Q: The target is a bacterial CoA-binding domain-containing protein: MNVSDSEIKSLLQSYKSITVYGLSHDPSKPSHYVPVFIREKGWNVLGTYPKEHNVGSFPIFKNLNEIPKEDRKFIDVFRSSDKIPEVVDEIIALGGTEVLWLQLGISHPEAEKKAEDAGIKVVSNRCLIIEYNRFF
The starting design is a 74-residue minibinder: SKASRRLKNELARVVRSGKPISGERFLRFIDQFSKLKKNMSEQEKERMYELLEQIVMIHVKSYDEDDDDDDDNQ

Folding the sequences together gives this model.
Amino acid sequence: MNVSDSEIKSLLQSYKSITVYGLSHDPSKPSHYVPVFIREKGWNVLGTYPKEHNVGSFPIFKNLNEIPKEDRKFIDVFRSSDKIPEVVDEIIALGGTEVLWLQLGISHPEAEKKAEDAGIKVVSNRCLIIEYNRFF
Amino acid sequence: SKASRRLKNELARVVRSGKPISGERFLRFIDQFSKLKKNMSEQEKERMYELLEQIVMIHVKSYDEDDDDDDDNQ
């Protein structure tokens, strides 16, 4: 279930740090250039990926729990839809996440509802760059 | 305007190709659109957003591909 357009604008104005789940080393992919874009807007951008890999100047951690709570309140996900239940379970178990953003092409209604029932605001199937352009 | 129609045509060409573009090129499209959109109707803006989304969608099946790349480089 998606938040409204006015709520999306408000979310983009309320946070200064974002954790990108699934940050890619391939600069042609949205999972790379969306983090670059957001950092250029002045956000503190960290990443996590289930395998250890190097992505230039981004701080990348294998485990979400290695990221300070203040820096993982807003989690932006670039993982295929069938992996979202696992991501949501991890986030709920860890606690402290306020916003879960599933990028364009990613949705999982059952997992999204589970996150919402846990008090997390969910945005799904939207590209951060495009929504930022839409409202700013 | 002529500039808006040229940008729309470029975006449509990328969508039709089905080929990914660099992030640098995508961000240039975003910048061009930002400069032109104040002179566009709501219908024109909506169509531009649809085309931009379709370009991003070229990559959706490639999410998780880094898993495969790191599994065995040999």
């Amino acid at each position: 279930m998606n938040v409204s357009d006015s709520e999306i604008k408000s979310l983009l104005q309320s946070y200064k740090s974002i954790t990108v789940y699934g940050l890619s080393h391939d600069p042609s992919k949205p999972s790379h250039y969306v983090p670059v874009f957001i950092r250029e807007k002045g956000w503190n951008v960290l990443g996590t990926y289930p395998k250890e890999h190097n992505v230039g100047s981004f701080p990348i951690f294998k485990n979400l729990n290695e990221i300070p709570k203040e820096d993982r309140k807003f989690i932006d996900v670039f993982r295929s839809s069938d992996k979202i239940p696992e991501v949501v379970d991890e986030i709920i178990a860890l606690g402290g996440t306020e916003v879960l953003w599933l990028q364009l092409g990613i949705s999982h209604p059952e997992a999204e509802k589970k996150a919402e029932d846990a008090g997390i605001k969910v945005v799904s199937n939207r590209c951060l760059i495009i929504e930022y352009n839409r409202f700013f | 305007s002529k500039a808006s129609r040229r940008l729309k045509n470029e975006l449509a060409r990328v969508v039709r190709s089905g080929k990914p573009i660099s992030g640098e090129r995508f961000l240039r499209f975003i910048d061009q659109f930002s400069k032109l959109k104040k002179n566009m109707s709501e219908q024109e803006k909506e169509r531009m957003y649809e085309l931009l989304e379709q370009i991003v969608m070229i990559h959706v099946k490639s999410y998780d591909e880094d898993d495969d790349d790191d599994d065995d480089n040999q």
Where do they meet?

A: The binder's second and third helices lie against a target surface that includes hydrophobic Pro30, Tyr33, Phe37, Leu104, Ile129 and Ile130, beside polar Asn133 and Arg134. Its acidic end reaches target loops bearing Lys29, Arg79 and Lys83. Every structure and binding outcome here is computed rather than measured.

Q: Is predicted binding lower or higher after the binder mutations p.Ile21Gly + p.Lys37Glu + p.Asp71Glu?

A: Lower, so the starting design remains the current lead. Glu37 still hydrogen-bonds to target Asn133 but loses lysine's bond to that residue's backbone, and binder Ser34 also lets go of Asn133. Positions 21 and 71 make little or no contact, so position 37 is the likeliest cause.

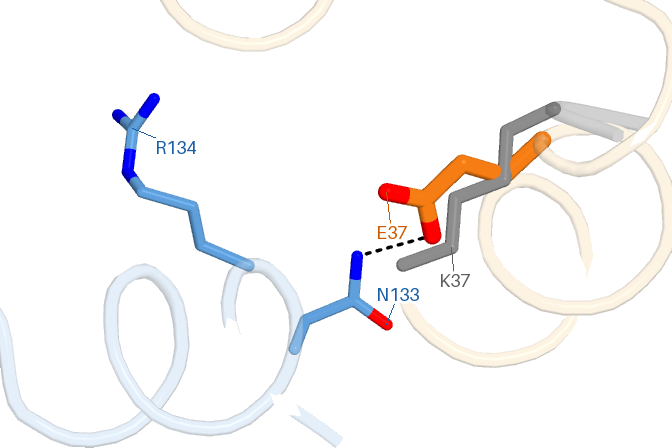
The p.Lys37Glu site by target Asn133 and Arg134, with the old side chain gray, the new orange and target residues blue. Here and below, any dashes link polar atoms that lie close in one sampled model; the discussion ignores those that don't recur across predictions.

Q: Does p.Phe26Met + p.Leu27Trp + p.Asp66Tyr strengthen or weaken the modeled complex?

A: It weakens it. Met26 keeps target Tyr33 but loses Ile129, while bulky Trp27 spreads across target Val36, Phe37 and Glu40. Tyr66 rests against target Tyr49, giving up hydrogen bonds to Ser24 and His25 and a salt bridge to Lys29. No single mutation can be blamed.

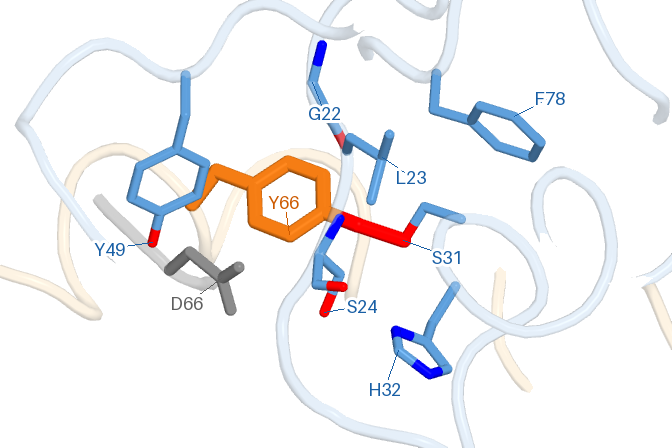
The p.Asp66Tyr site near target Ser24 and Tyr49.

Q: Is p.Phe26Asn + p.Lys37Ser + p.Asp64Glu worth synthesizing for tighter binding?

A: No, it is predicted to bind far worse. Asn26 hydrogen-bonds to target Tyr33 but loses Ile129. Ser37, probably too short, no longer reaches target Asn133, and Glu64 abandons aspartate's bonds to target Arg79, Ser80 and Lys83.

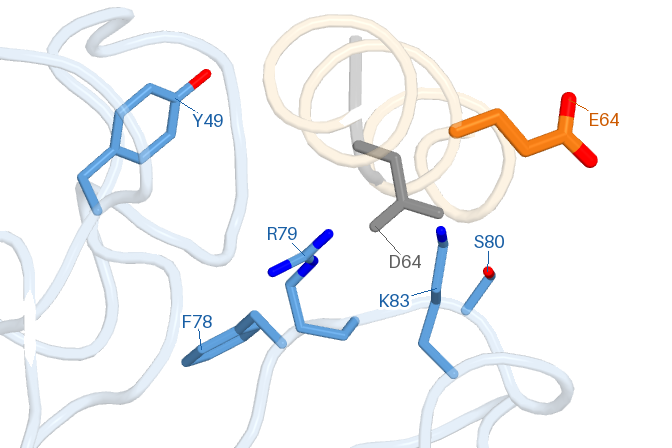
The p.Asp64Glu site near target Arg79, Ser80 and Lys83.

Q: If we swap in p.Ser22Asp + p.Asp64Asn + p.Asp71Ser, does the modeled binder hold on any differently?

A: Not really. Asp22 settles against target Ser28, and position 71 stays free. Neutral Asn64 still hydrogen-bonds to target Ser80 but loses the salt bridges to Arg79 and Lys83, suggesting these are dispensable.

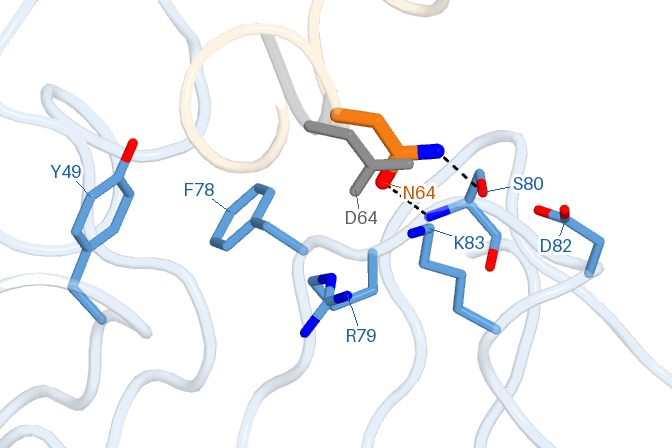
The p.Asp64Asn site near target Arg79, Ser80 and Lys83.

Q: Is predicted binding lower or higher after p.Phe26Ala + p.Leu52Phe + p.Val60Glu?

A: Neither; essentially the same. Ala26 retains only target Tyr33, Phe52 gains packing against target Ile130, and Glu60 merely grazes target Leu104 and Gly105. Gains may offset losses, but the binder can evidently do without a ring at 26.

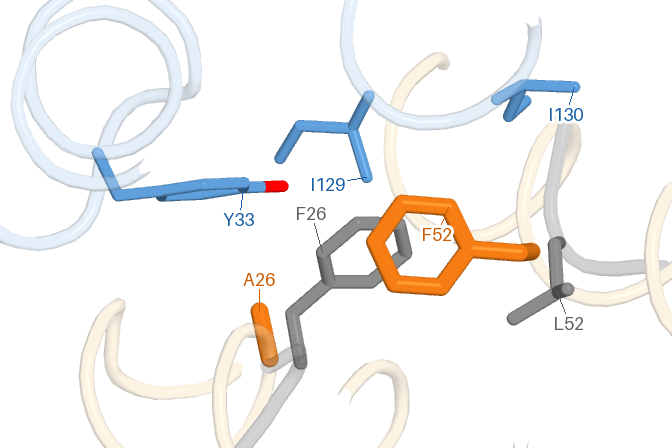
The p.Phe26Ala and p.Leu52Phe sites with target Tyr33, Ile129 and Ile130.

Q: Does p.His59Lys + p.Glu65Asp + p.Asp66Glu strengthen or weaken the predicted complex?

A: It does neither. Lys59 gains a salt bridge to target Asp26, while shorter Asp65 loses one to target Lys29. Glu66 keeps its own bridge to Lys29, but sheds its hydrogen bonds and approaches the like charge of Asp26.

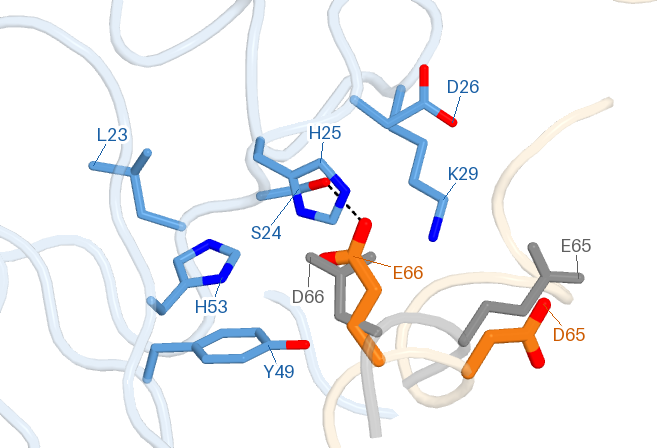
The p.Glu65Asp and p.Asp66Glu sites near target Ser24, Asp26 and Lys29.

Q: Is p.Ser22Asn + p.Lys37Tyr + p.Asp70Glu worth making for tighter binding?

A: No, the prediction is much worse. Asn22 only brushes target Ser28, as serine does, and Glu70 moves from target Lys51 to bond with His25. Tyr37 loses the hydrogen bonds to target Asn133. Each replacement of Lys37 so far forfeits the backbone bond, suggesting it matters.

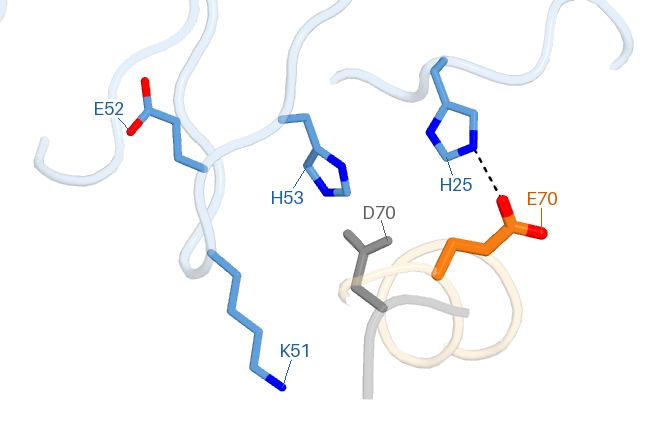
The p.Asp70Glu site near target His25 and Lys51.

Q: With p.His59Asp + p.Asp67Asn + p.Asp71Ala, is the predicted hold any different?

A: No, about the same. Asp59 keeps target Pro30 but leaves Ser28 and Lys29. Asn67 loses hydrogen bonds to target Tyr49 and Lys51 and a salt bridge to Arg79, while Ala71 stays free. Such polar contacts may earn little because water competes for them.

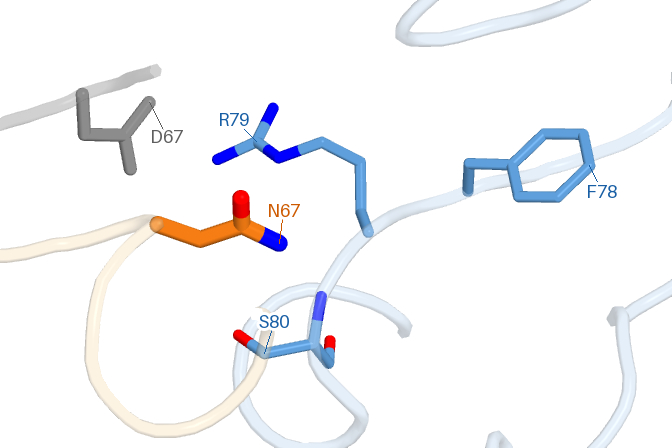
The p.Asp67Asn site near target Phe78, Arg79 and Ser80, with the old binder laid onto the new pose.

Q: Is computed binding lower or higher after p.Tyr49Arg + p.Asp64Asn + p.Glu65Ala?

A: Essentially unchanged. The binder shifts, and Arg49 retains packing on target Ile130 and Arg134, though it loses the hydrogen bond to Asn133 and brings positive charge near Arg134. Asn64 and Ala65 give up their salt bridges. The contacts don't explain why this costs so little.

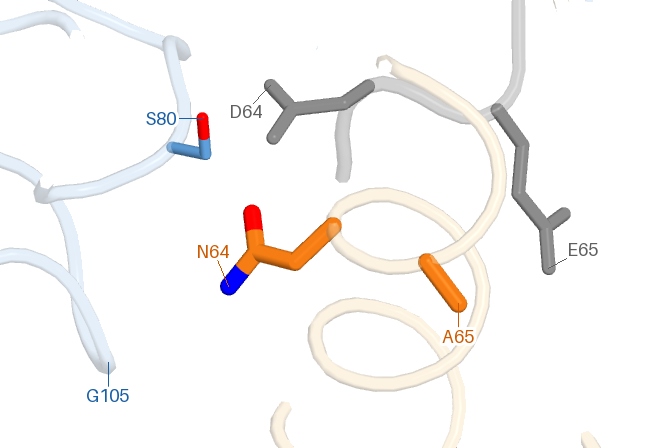
The p.Asp64Asn and p.Glu65Ala sites near target Ser80 and Gly105, with the old binder laid onto the new pose.

Q: Does p.Asp64Trp + p.Glu65Ser + p.Asp66Leu strengthen or weaken the modeled complex?

A: Neither. In a shifted pose, Trp64 lies against target Arg79, Ser80 and Ile106, while Ser65 and Leu66 make no lasting contact. These acids appear replaceable, so losing Asp66's bonds probably does not by itself explain the earlier Tyr66 variant.

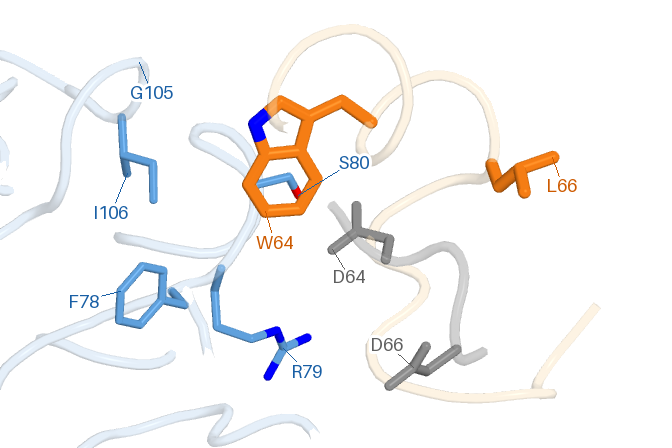
The p.Asp64Trp and p.Asp66Leu sites near target Arg79, Ser80 and Ile106, with the old binder laid onto the new pose.

Q: Is p.Val56Ile + p.His59Asp + p.Tyr63His worth synthesizing for tighter binding?

A: Yes, likely: predicted binding improves, and this variant becomes the current lead, carrying all three mutations forward. The binder repositions, and Ile56 adds target Cys127 and Ile130 to valine's contacts with Pro30 and Leu104. Asp59 hydrogen-bonds to target Tyr33, and His63 leaves target Phe78, Arg79 and Ile106 for Lys29. Fuller hydrophobic packing at 56 is a plausible cause, since an earlier Asp59 variant brings no gain, but it is not isolated.

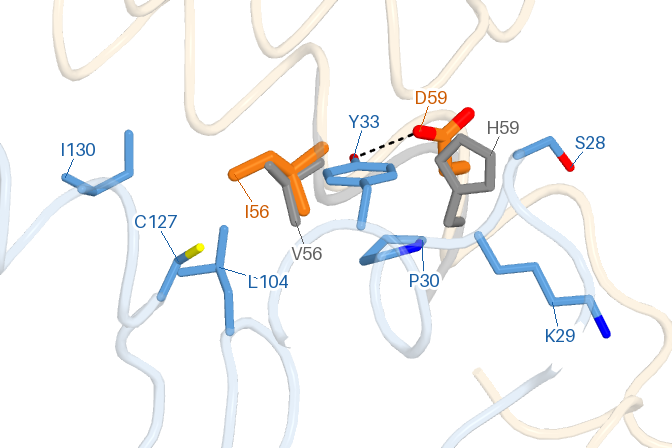
The p.Val56Ile and p.His59Asp sites with target Pro30, Tyr33, Leu104, Cys127 and Ile130.

Q: If we add p.Ser34Gln + p.Asp70Leu + p.Asp71Phe, does the modeled binder hold on differently?

A: Not really; it matches the current lead. Gln34 keeps the hydrogen bond to target Asn133 and adds one to the backbone of Phe136. Leu70 meets target Tyr49, and Phe71 nestles against target Tyr21, Gly22, Pro50 and Arg79. Why these additions bring no gain is unclear.

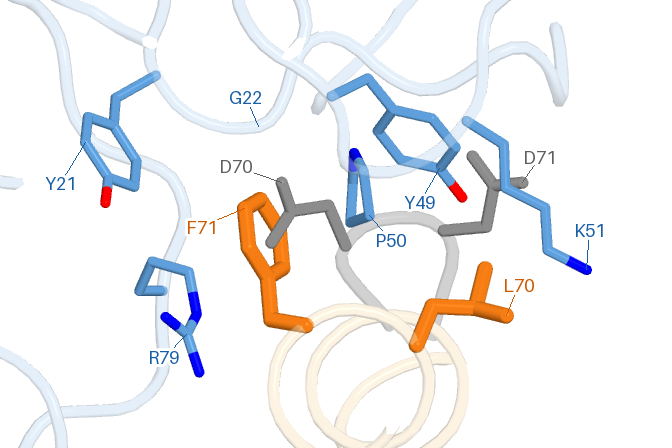
The p.Asp70Leu and p.Asp71Phe sites near target Tyr21, Tyr49, Pro50 and Arg79, with the old binder laid onto the new pose.

Q: Is predicted binding lower or higher after p.Phe26Val + p.Tyr49Leu + p.Asn73Tyr?

A: Higher, and all three mutations join the current lead. The pose shifts, with Val26 touching only target Tyr33 and binder Leu27 and Ile30 gaining target Val36 and Phe37, respectively. Leu49 keeps tyrosine's packing on target Ile130, Asn133 and Arg134 without its hydrogen bonds. Where asparagine scarcely reaches the target, Tyr73 lies against its Gly22, Tyr49, Pro50 and Arg79. That ring may anchor the tail, though Phe71 reaches a similar patch without benefit, so credit stays with the combination.

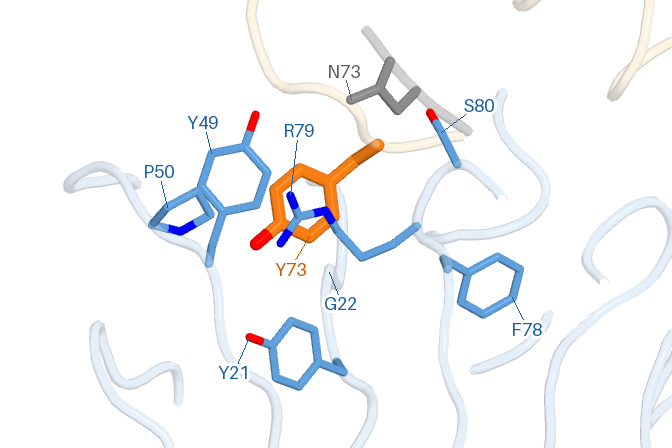
The p.Asn73Tyr site with target Gly22, Tyr49, Pro50 and Arg79.

Q: Does p.Ile56Arg + p.His63Glu + p.Asp71Met strengthen or weaken the predicted complex?

A: It weakens it. Arg56 keeps target Leu104 and Cys127 and reaches Pro30 and Tyr33, but loses Ile130. Glu63 moves from target Lys29 to Pro30, and Met71 makes no stable contact. An unpaired charge in the hydrophobic patch around position 56 is the likely cost.

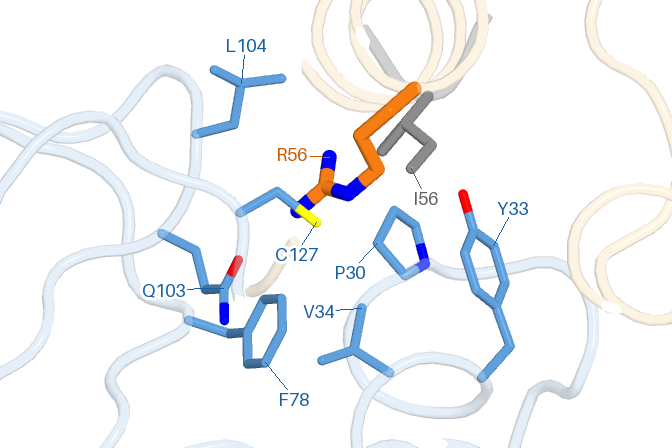
The p.Ile56Arg site among target Pro30, Tyr33, Leu104 and Cys127.

Q: Is p.Lys37Arg + p.Asp71Val + p.Tyr73Trp worth making for tighter binding?

A: Probably not; predicted binding looks unchanged. Arg37 preserves the bond to target Asn133's backbone and also engages Phe136, consistent with a need for a long, positive hydrogen-bond donor. The pose moves, and neither Val71 nor Trp73 holds the target, so either Tyr73's packing is dispensable or Arg37 compensates.

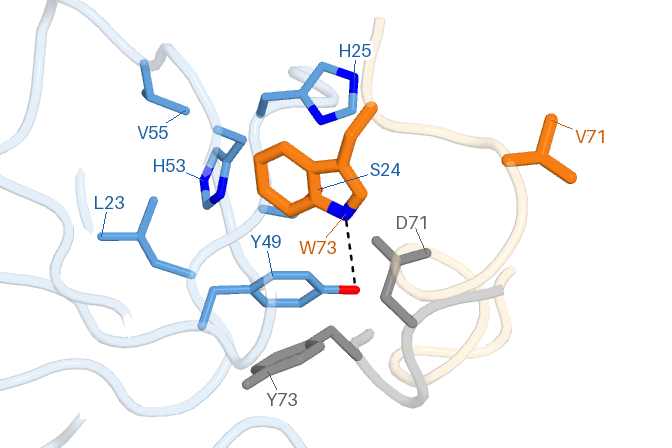
The p.Asp71Val and p.Tyr73Trp sites near target His25, Tyr49 and His53, with the old binder laid onto the new pose.

Q: With p.Phe33Tyr + p.Asn39Gly + p.Glu65Ala, does the predicted hold change?

A: Not really. Tyr33 rests on target Asn133 as phenylalanine does, and positions 39 and 65 stay off the interface. Binder Lys37 loses its bond to Asn133's side chain but keeps the backbone one, which may be the more important.

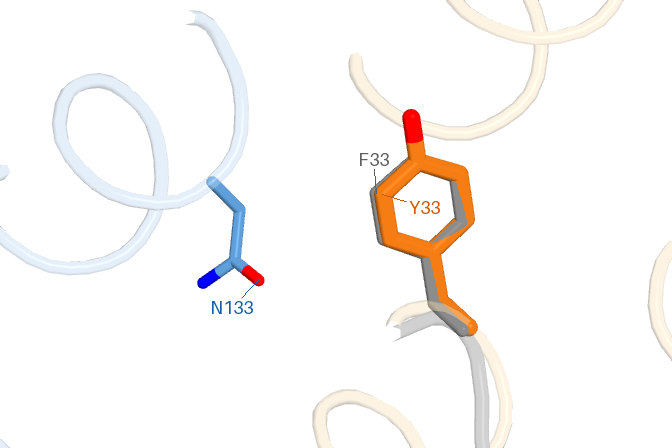
The p.Phe33Tyr site beside target Asn133.

Q: Which design comes out best overall?

A: The one carrying p.Phe26Val + p.Tyr49Leu + p.Val56Ile + p.His59Asp + p.Tyr63His + p.Asn73Tyr. It has a confidently modeled interface and is predicted to bind better than the start.
Its sequence is: SKASRRLKNELARVVRSGKPISGERVLRFIDQFSKLKKNMSEQEKERMLELLEQIIMIDVKSHDEDDDDDDDYQ

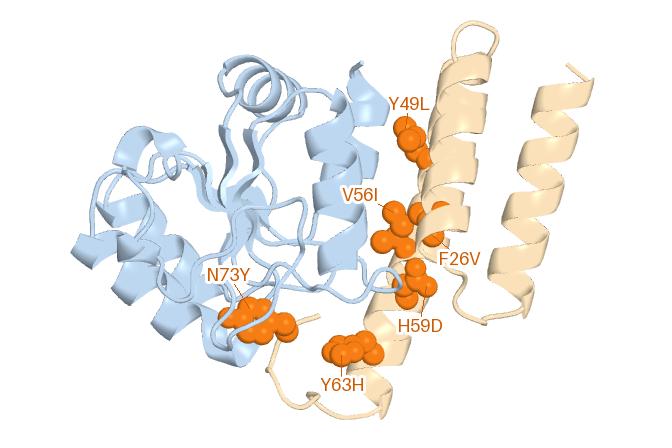
The final complex, with the target pale blue, the binder pale orange and side chains that differ from the start as orange spheres.

Q: What does this target want from a binder?

A: The predictions favor a long, positive donor, lysine or arginine, at binder position 37 to bond with the backbone of target Asn133. They also favor hydrophobic packing from binder Ile56 against target Leu104, Cys127 and Ile130, from Leu49 against Ile130, and from Val26, Leu27 and Ile30 across target Tyr33, Val36, Phe37 and Ile129. Binder Asp59, His63 and Tyr73 accompany the improvements, though their separate contributions are unknown.

The binder's acids at 64 to 67 appear largely replaceable, and extra tail contacts do not reliably help. The predictions argue against glutamate, serine or tyrosine at 37 and arginine at 56 and, less certainly, tryptophan at 27, bearing in mind that every mutation comes with others.